Scientist: The target is Trafficking protein particle complex subunit 2-like protein, from the Chlorella clade.

Target sequence: MIVAAAVIAPNNSPLYLSTFGGEDDSARLSTLVHCSLDVVEEKVAAGLRGTAPGDGPDAYLGLLSAEDELKVFGFVTNTRVKLVAVVDDPVVKDDEMRAIFRRMHAAFVDAVSNPFYQQGAPLVSPRFDASIRTIATSLGAS

Starting minibinder: GPLDGLSKEELLAVMWARFEAAKAEFLENYKKTKDPKKKKELMRSFYKFGDSLYDEYKAELRKRN

This is the structural model for those sequences.
């Protein structure tokens, strides 16, 4: 299951961070997301983002870290926005995570296309939060 | 409806004026509120209004193409 999701600005400030089913785990999950950003920067510096025009301007980064029963996955947009998901599922596949990030990215694009959203501001929109929560609950629903 | 005769630029300007009016009201109420929980609810409600304006804006844009 997805237990946390984050959207991180190019300067590494958080635009969105939610924990799901959570309560007392939110600090731990926040730390996992923060620690994973170093891995995101490493993969971006290694040229893993959008290396060819046909691959598109965004990049699925795959597994960033794994601790205990938690796996952290990443995705970076063409504009260097980072999408991060923390998963509590030992058998989650890359194709499943690619689908998750495609949906998260679409929700993000919709949210920032709203002319009534200030660029760079936190993503406090209830619609965006509801979209992310729906996406998070869809993993493993099969 | 009342928006049908507006260009895309005029439509956005009208809806932006509505947004700015709502923002001014939100900021005044936010300043008066001391309870952090109620402040959070005010902010959520304001962003919800922004979401609904976006829905209306998109629907009105469809009428013009």
């Amino acid at each position: 299951m997805i237990v946390a999701a984050a959207v991180i600005a190019p300067n590494n400030s958080p635009l969105y961070l939610s924990t799901f089913g959570g309560e007392d785990d939110s600090a731990r999950l926040s730390t996992l997301v923060h620690c994973s950003l170093d891995v995101v920067e490493e993969k971006v510096a290694a040229g893993l983002r959008g290396t060819a025009p046909g691959d598109g301007p965004d990049a699925y980064l795959g597994l960033l870290s794994a601790e205990d029963e938690l796996k952290v996955f990443g995705f970076v947009t063409n504009t260097r926005v980072k999408l991060v998901a923390v998963v509590d599922d030992p058998v989650v596949k890359d194709d499943e995570m690619r689908a998750i990030f495609r949906r998260m990215h679409a929700a993000f694009v919709d949210a920032v296309s709203n002319p009534f959203y200030q660029q760079g501001a936190p993503l406090v929109s209830p619609r965006f939060d509801a979209s992310i929560r729906t996406i998070a609950t869809s993993l493993g629903a099969s | 409806g009342p928006l049908d005769g507006l260009s895309k630029e005029e439509l956005l300007a009208v809806m932006w004026a509505r947004f700015e009016a709502a923002k001014a009201e939100f900021l005044e109420n936010y300043k008066k509120t001391k309870d952090p929980k109620k402040k959070k609810e005010l902010m959520r409600s304001f962003y919800k209004f922004g979401d609904s304006l976006y829905d209306e804006y998109k629907a009105e844009l469809r009428k013009r193409n």

Colleague: All the structures and binding changes here are computed predictions, not measurements.

Scientist: What does Y54T, in the binder's second helix, do?

Colleague: The starting design has no reliable placement on the target, so Y54 has no contacts to name. Computed binding goes down with threonine, and the placement stays uncertain. Losing a large aromatic surface may matter, but no contacts confirm that.

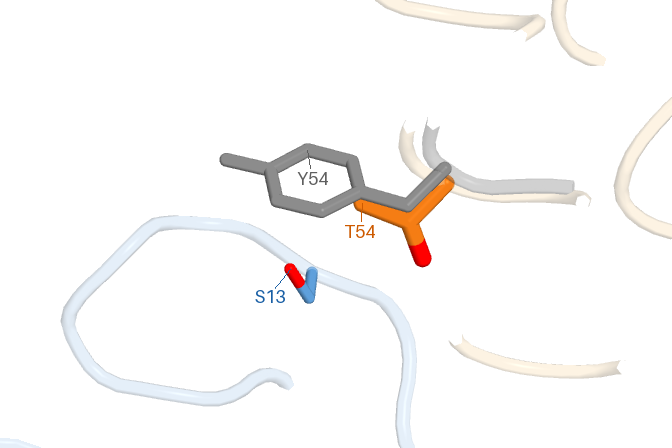
Y54T near target S13, with the old binder laid onto the new pose; in close-ups the old side chain is gray, the new one orange and target residues blue. Dashes in these pictures mark polar contacts in a single prediction; only those that persist from model to model count as bonds in the text.

Scientist: How about R44Y, earlier in that helix?

Colleague: The partners of R44 are equally uncertain. The prediction is about level, so the starting design stays. The tyrosine just grazes target P126, apparently too lightly to help.

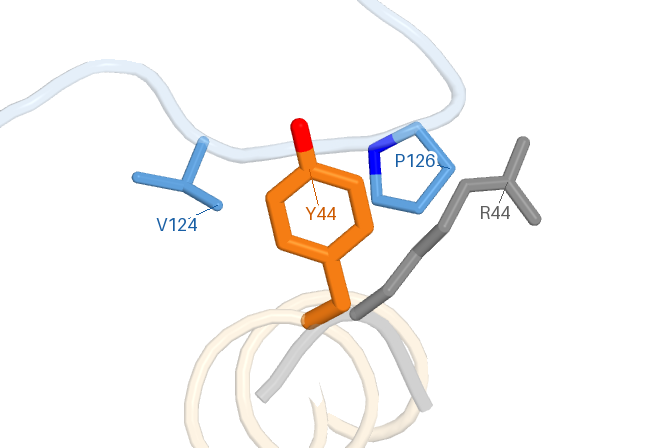
R44Y with target V124 and P126.

Scientist: And Y47I, one turn along?

Colleague: Y47 has no dependable contacts either. This mutant comes out behind in the prediction and still has no settled position. A branched side chain may be a poor substitute for the flat ring, though that is a guess.

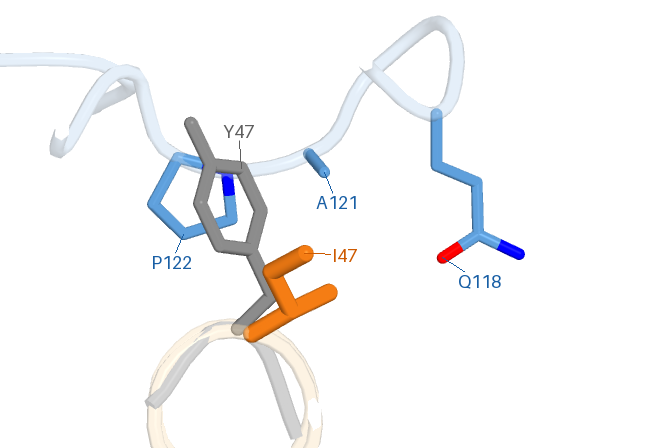
Y47I with target Q118, A121 and P122, the old binder laid onto the new pose.

Scientist: Y57H keeps a ring. What happens there?

Colleague: I can't assign partners to Y57, also in the second helix. The calculation disfavors histidine, which is smaller and more polar. The docking remains unresolved, leaving the cause open.

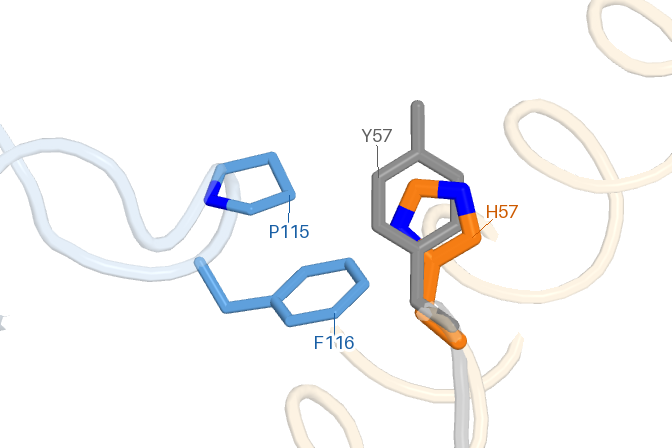
Y57H with target P115 and F116.

Scientist: What about reversing the neighboring charge with K58E?

Colleague: Again, the starting surroundings are uncertain. Computed binding drops, and with no trustworthy arrangement before or after, contacts can't explain it.

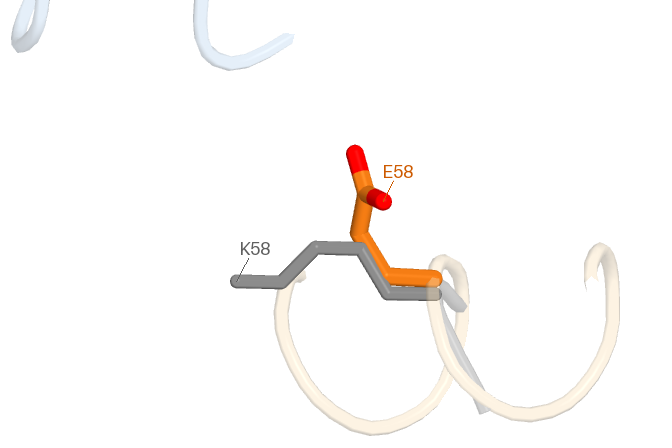
K58E, with the old binder laid onto the new pose and no target residue close enough to draw.

Scientist: What does M15L do in the first helix?

Colleague: M15 has no established partner. The mutant comes out ahead in the prediction and becomes the best design so far. The binder now has a defined placement, with L15 against the ring of F116 in a target loop. Leucine is as hydrophobic as methionine but less flexible, so it may offer that ring a steadier surface.

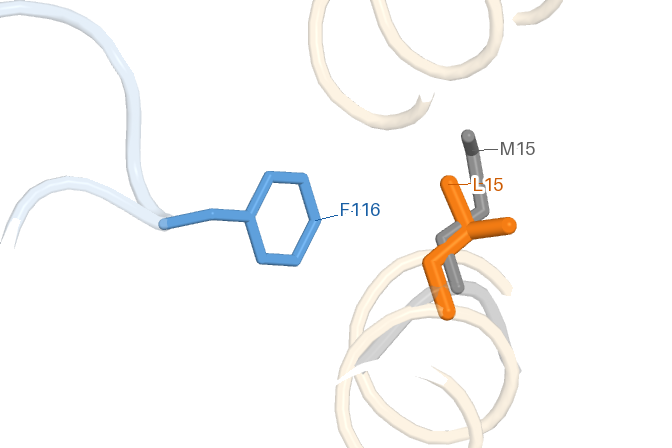
M15L with target F116.

Scientist: With L15 in place, how does L12I fare?

Colleague: L12, a turn earlier, rests against target P115. Computed binding falls with isoleucine, and the placement becomes uncertain. The two residues are isomers, but isoleucine branches next to the backbone, which probably changes the fit and suits a helix less well.

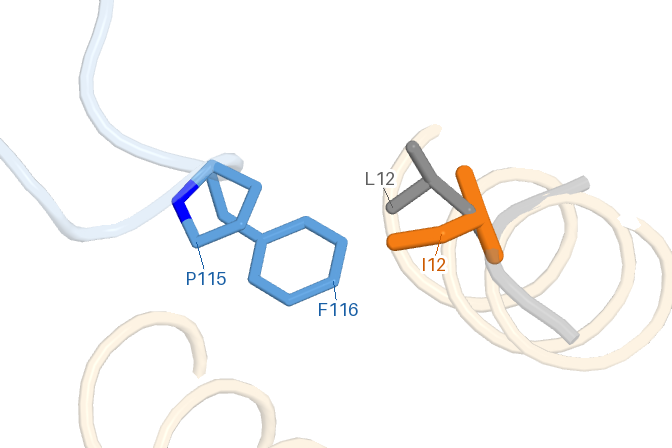
L12I with target P115 and F116.

Scientist: And Y54S, on the same design?

Colleague: Here Y54 lies across target S113, N114 and P115, where a helix gives way to a loop. Serine is strongly disfavored by the calculation, and no clear docking survives. It keeps a hydroxyl but probably can't cover the surface that the ring does, which would also fit the threonine result.

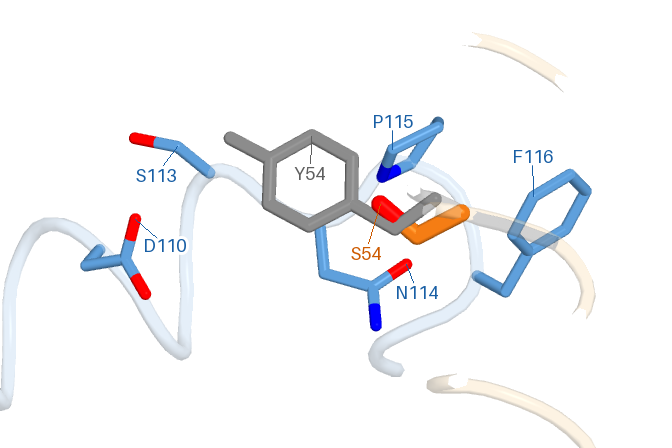
Y54S with target D110, S113, N114, P115 and F116.

Scientist: What happens with L15I/R44I/L53F/K58E together?

Colleague: Binder L15 and L53 both touch target F116, R44 lies against target P126, and K58 sits near the like charge of target R127. The combination comes out far behind in the prediction, without a reliable placement. Glutamate at 58 could in principle relieve repulsion, while reshaping two contacts with F116 could spoil the fit. I can't single out any of the four mutations.

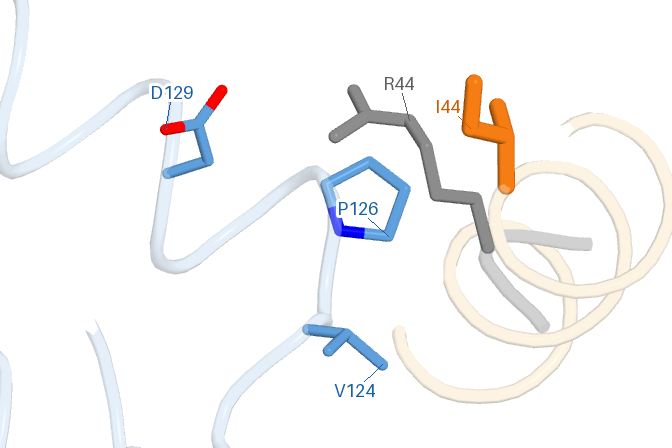
R44I with target V124, P126 and D129, the mutant laid onto the earlier design's pose.

Scientist: Y54R puts a long, charged side chain at 54. What follows?

Colleague: It replaces the tyrosine covering target S113 through P115. Computed binding drops sharply, and the binder's position is again unresolved. With threonine, serine and arginine all behind, I infer that this spot prefers a broad aromatic face, and that neither length nor polarity replaces it.

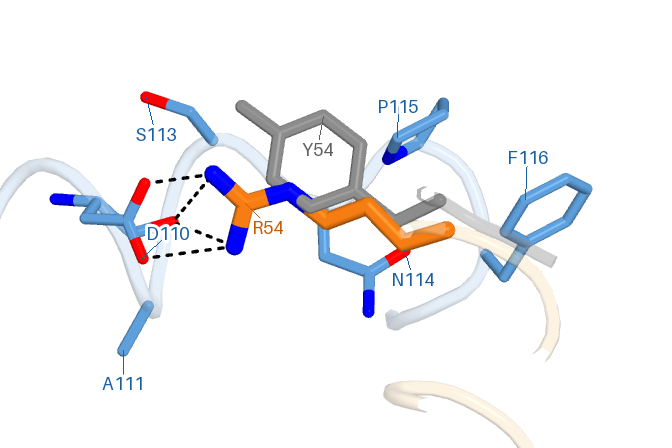
Y54R with target D110, A111, S113, N114, P115 and F116.

Scientist: What about adding a side chain with G50Q?

Colleague: G50, in the second helix, makes only a backbone hydrogen bond to target N114. Computed binding goes up by a large margin, making this the best design so far. Q50 keeps that bond, lies against target F116 and hydrogen-bonds to its backbone. Binder D51 also gains a hydrogen bond to the backbone of target R127, and binder Y54 gains one to target D110.

Scientist: Is anything given up?

Colleague: Binder Y47 loses its hydrogen bond to the backbone of target P122 and its contact with target S125, and binder K48 eases away from target P126. The gains seem to outweigh this. Glutamine probably fills space that glycine leaves empty, and it is also a better helix former.

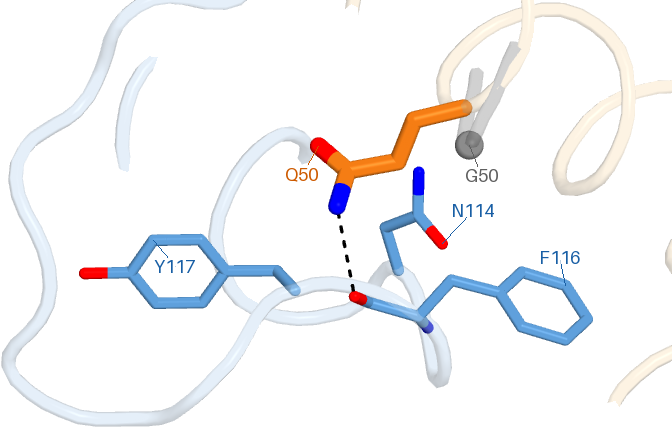
G50Q with target N114, F116 and Y117.

Scientist: Carrying L15 and Q50 forward, what does D55Q do?

Colleague: Binder D55 forms a salt bridge with target R127. The calculation heavily disfavors this mutant, and its docking is no longer dependable. Glutamine can hydrogen-bond but has no negative charge, so the charge pair is probably an important anchor.

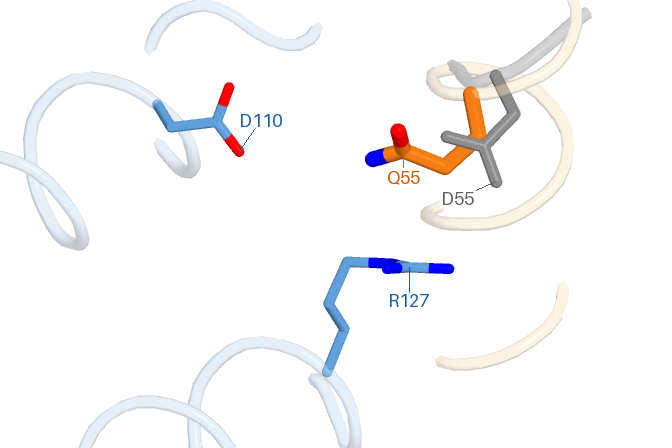
D55Q with target D110 and R127.

Scientist: And L15I by itself?

Colleague: L15 still sits against target F116. Isoleucine comes out far behind in the prediction, with no settled placement. It could have contributed to the earlier combined loss, although the background differs. Since leucine also beats methionine, shape seems to matter here beyond hydrophobicity.

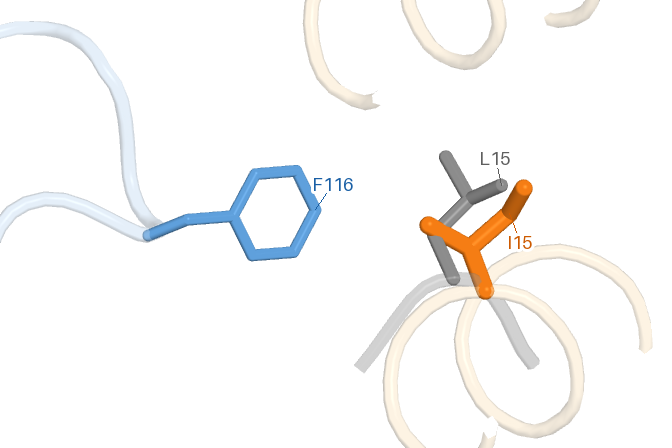
L15I with target F116.

Scientist: How does W16M/E41K/K48E/E56R compare?

Colleague: Binder W16 touches target F116, K48 only brushes target P126, and neither E41 nor E56 has a lasting target contact. The calculation favors the set, which becomes the best design so far. M16 keeps the F116 contact, E48 sits more fully against P126, and K41 and R56 make no consistent contact. A better fit at 16 or 48 could be responsible, as could the rearranged surface charges, but none is tested alone.

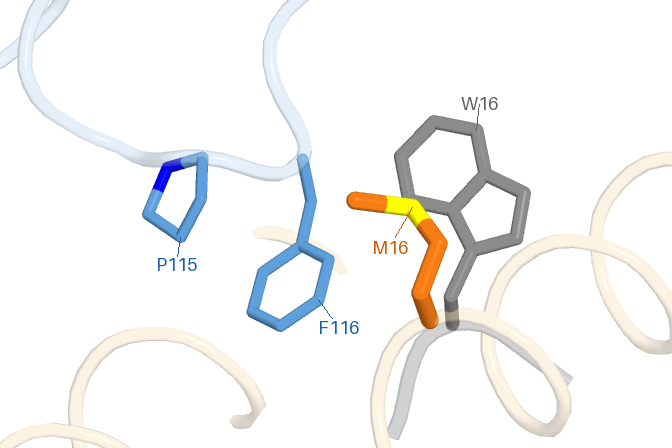
W16M with target P115 and F116.

Scientist: With those four included, what about F19M?

Colleague: F19, in the first helix, is another binder residue against target F116. Computed binding goes down. Methionine still reaches F116, and there are new contacts: binder K23 hydrogen-bonds to target Q118 and binder Q50 touches target Y117. However, the bond from binder Y54 to target D110 disappears. The rigid ring may hold the interface in register better than a flexible chain does.

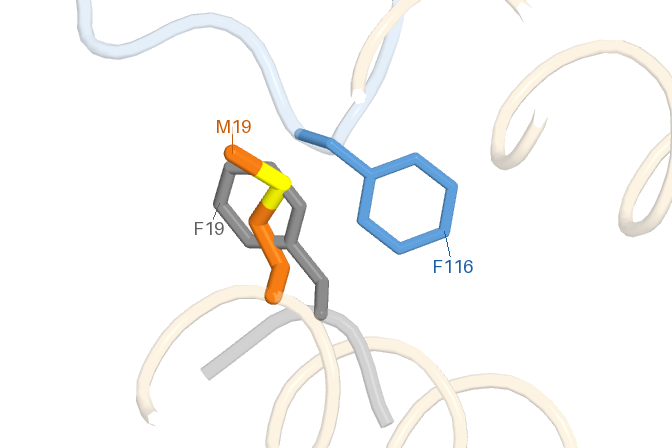
F19M with target F116.

Scientist: What does Q50R do?

Colleague: Q50 has its backbone bond to target N114, plus its contact and hydrogen bond with target F116. Computed binding is essentially unchanged, so glutamine stays. Arginine keeps the N114 bond and F116 contact, touches target Y117, and hydrogen-bonds to the backbone of target V124 instead of F116. Binder K58 also gains a salt bridge with target D110. Either long, polar side chain seems able to fill the space and find a backbone partner.

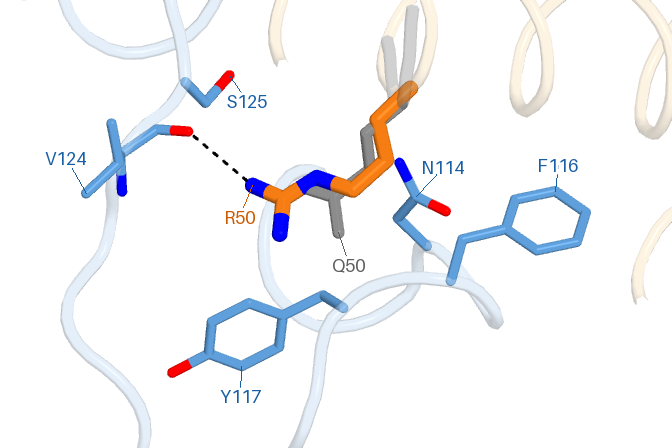
Q50R with target N114, F116, Y117, V124 and S125.

Scientist: And F19V?

Colleague: That again replaces the ring against target F116. The mutant falls far behind in the prediction. Valine still touches F116, but the bond from binder Y54 to target D110 is lost, as with methionine. Being shorter and branched near the backbone, valine probably fills the space even less well.

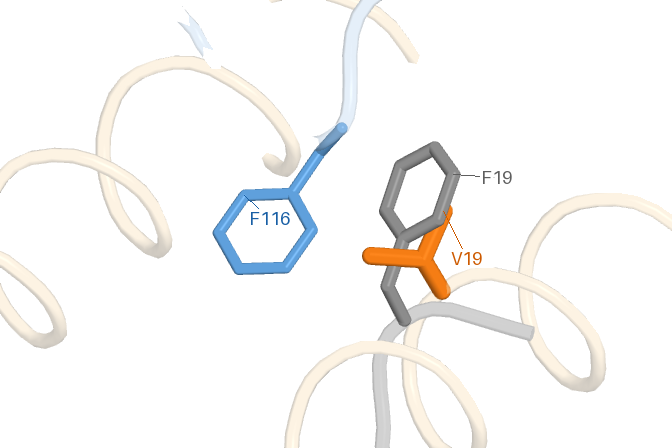
F19V with target F116.

Scientist: What about F19Y/Y47M/E48R/D55E?

Colleague: Binder F19 touches target F116, Y47 covers target V124 and P126, E48 meets P126, and D55 pairs with target R127. Computed binding goes down steeply. Yet all those contacts persist, Y19 adds a hydrogen bond to the F116 backbone, E55 also lies along R127, and binder K58 pairs with target D110. What goes is binder R44's contact with P126 and binder Q50's backbone bond to target N114. The helix may sit differently, but the contacts don't explain so large a loss or assign it to one mutation.

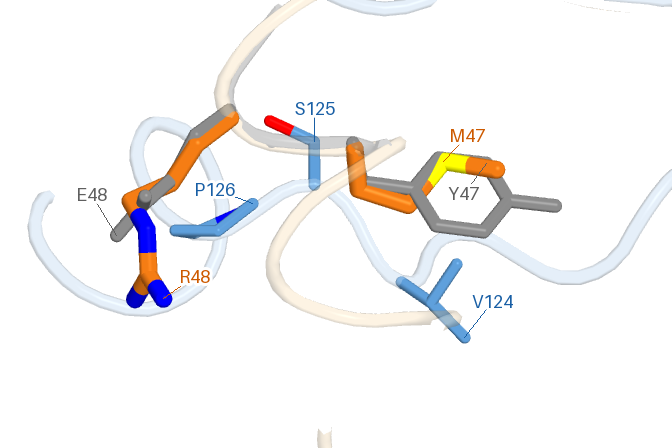
Y47M and E48R with target V124, S125 and P126.

Scientist: How does L27K fare?

Colleague: L27, in the first helix, has no persistent contact with the target. The calculation shows no clear preference, so leucine stays. Lysine finds no steady partner either, which fits a position outside the interface.

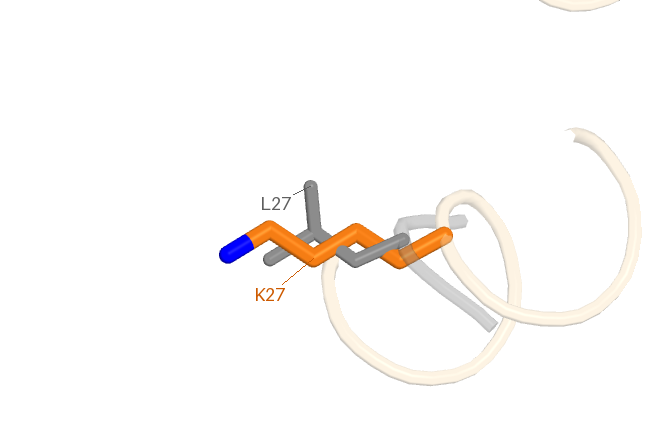
L27K, with no target residue close enough to draw.

Scientist: Which design is best overall?

Colleague: The one carrying M15L, G50Q and W16M/E41K/K48E/E56R. It comes out far ahead of the start in the prediction, with a confidently modelled interface.

Final sequence: GPLDGLSKEELLAVLMARFEAAKAEFLENYKKTKDPKKKKKLMRSFYEFQDSLYDRYKAELRKRN

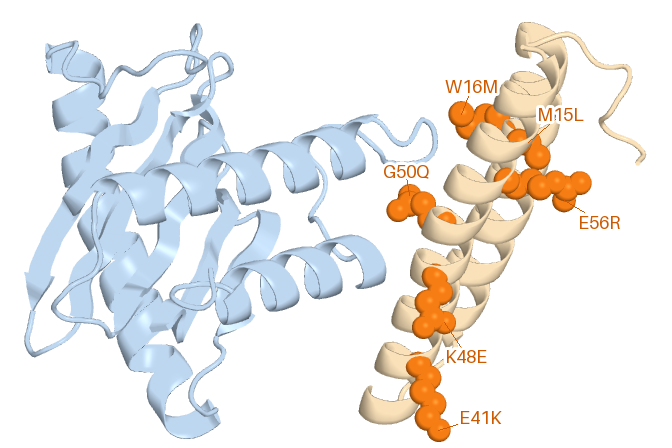
The whole final complex, with the target pale blue, the binder pale orange and side chains that differ from the start as orange spheres.

Scientist: So what does this target want from a binder?

Colleague: The predictions favor a snug, mostly hydrophobic cradle around target P115 and F116. Binder L12, L15, M16, F19, L53 and Y57 surround F116, with L12 and Y57 also reaching P115. Leucine is preferred at 12 and 15, and phenylalanine at 19. They also favor a long, polar side chain at binder 50, glutamine or arginine, that can reach the target's backbone, and tyrosine at 54, covering target S113 through P115 and hydrogen-bonding to target D110.

On the other side, binder M43 and Y47 meet target V124, while R44, Y47 and E48 meet target P126. Binder D51 hydrogen-bonds to target S125 and R127, and the calculation favors a negative charge at binder 55 to pair with R127.

Scientist: And what should a designer avoid?

Colleague: The predictions argue against isoleucine at binder 12 or 15, smaller side chains at 19, glycine at 50, replacing the ring at 54 and neutralizing 55. The evidence for keeping Y47, Y57 and K58 is weaker, since their single mutants come from a design with uncertain placement. K58 does show that a nearby like charge needn't make reversal a gain. Nor do added hydrogen bonds or salt bridges guarantee better computed binding: the predictions favor designs that keep the close fit around target F116 and the polar anchors together.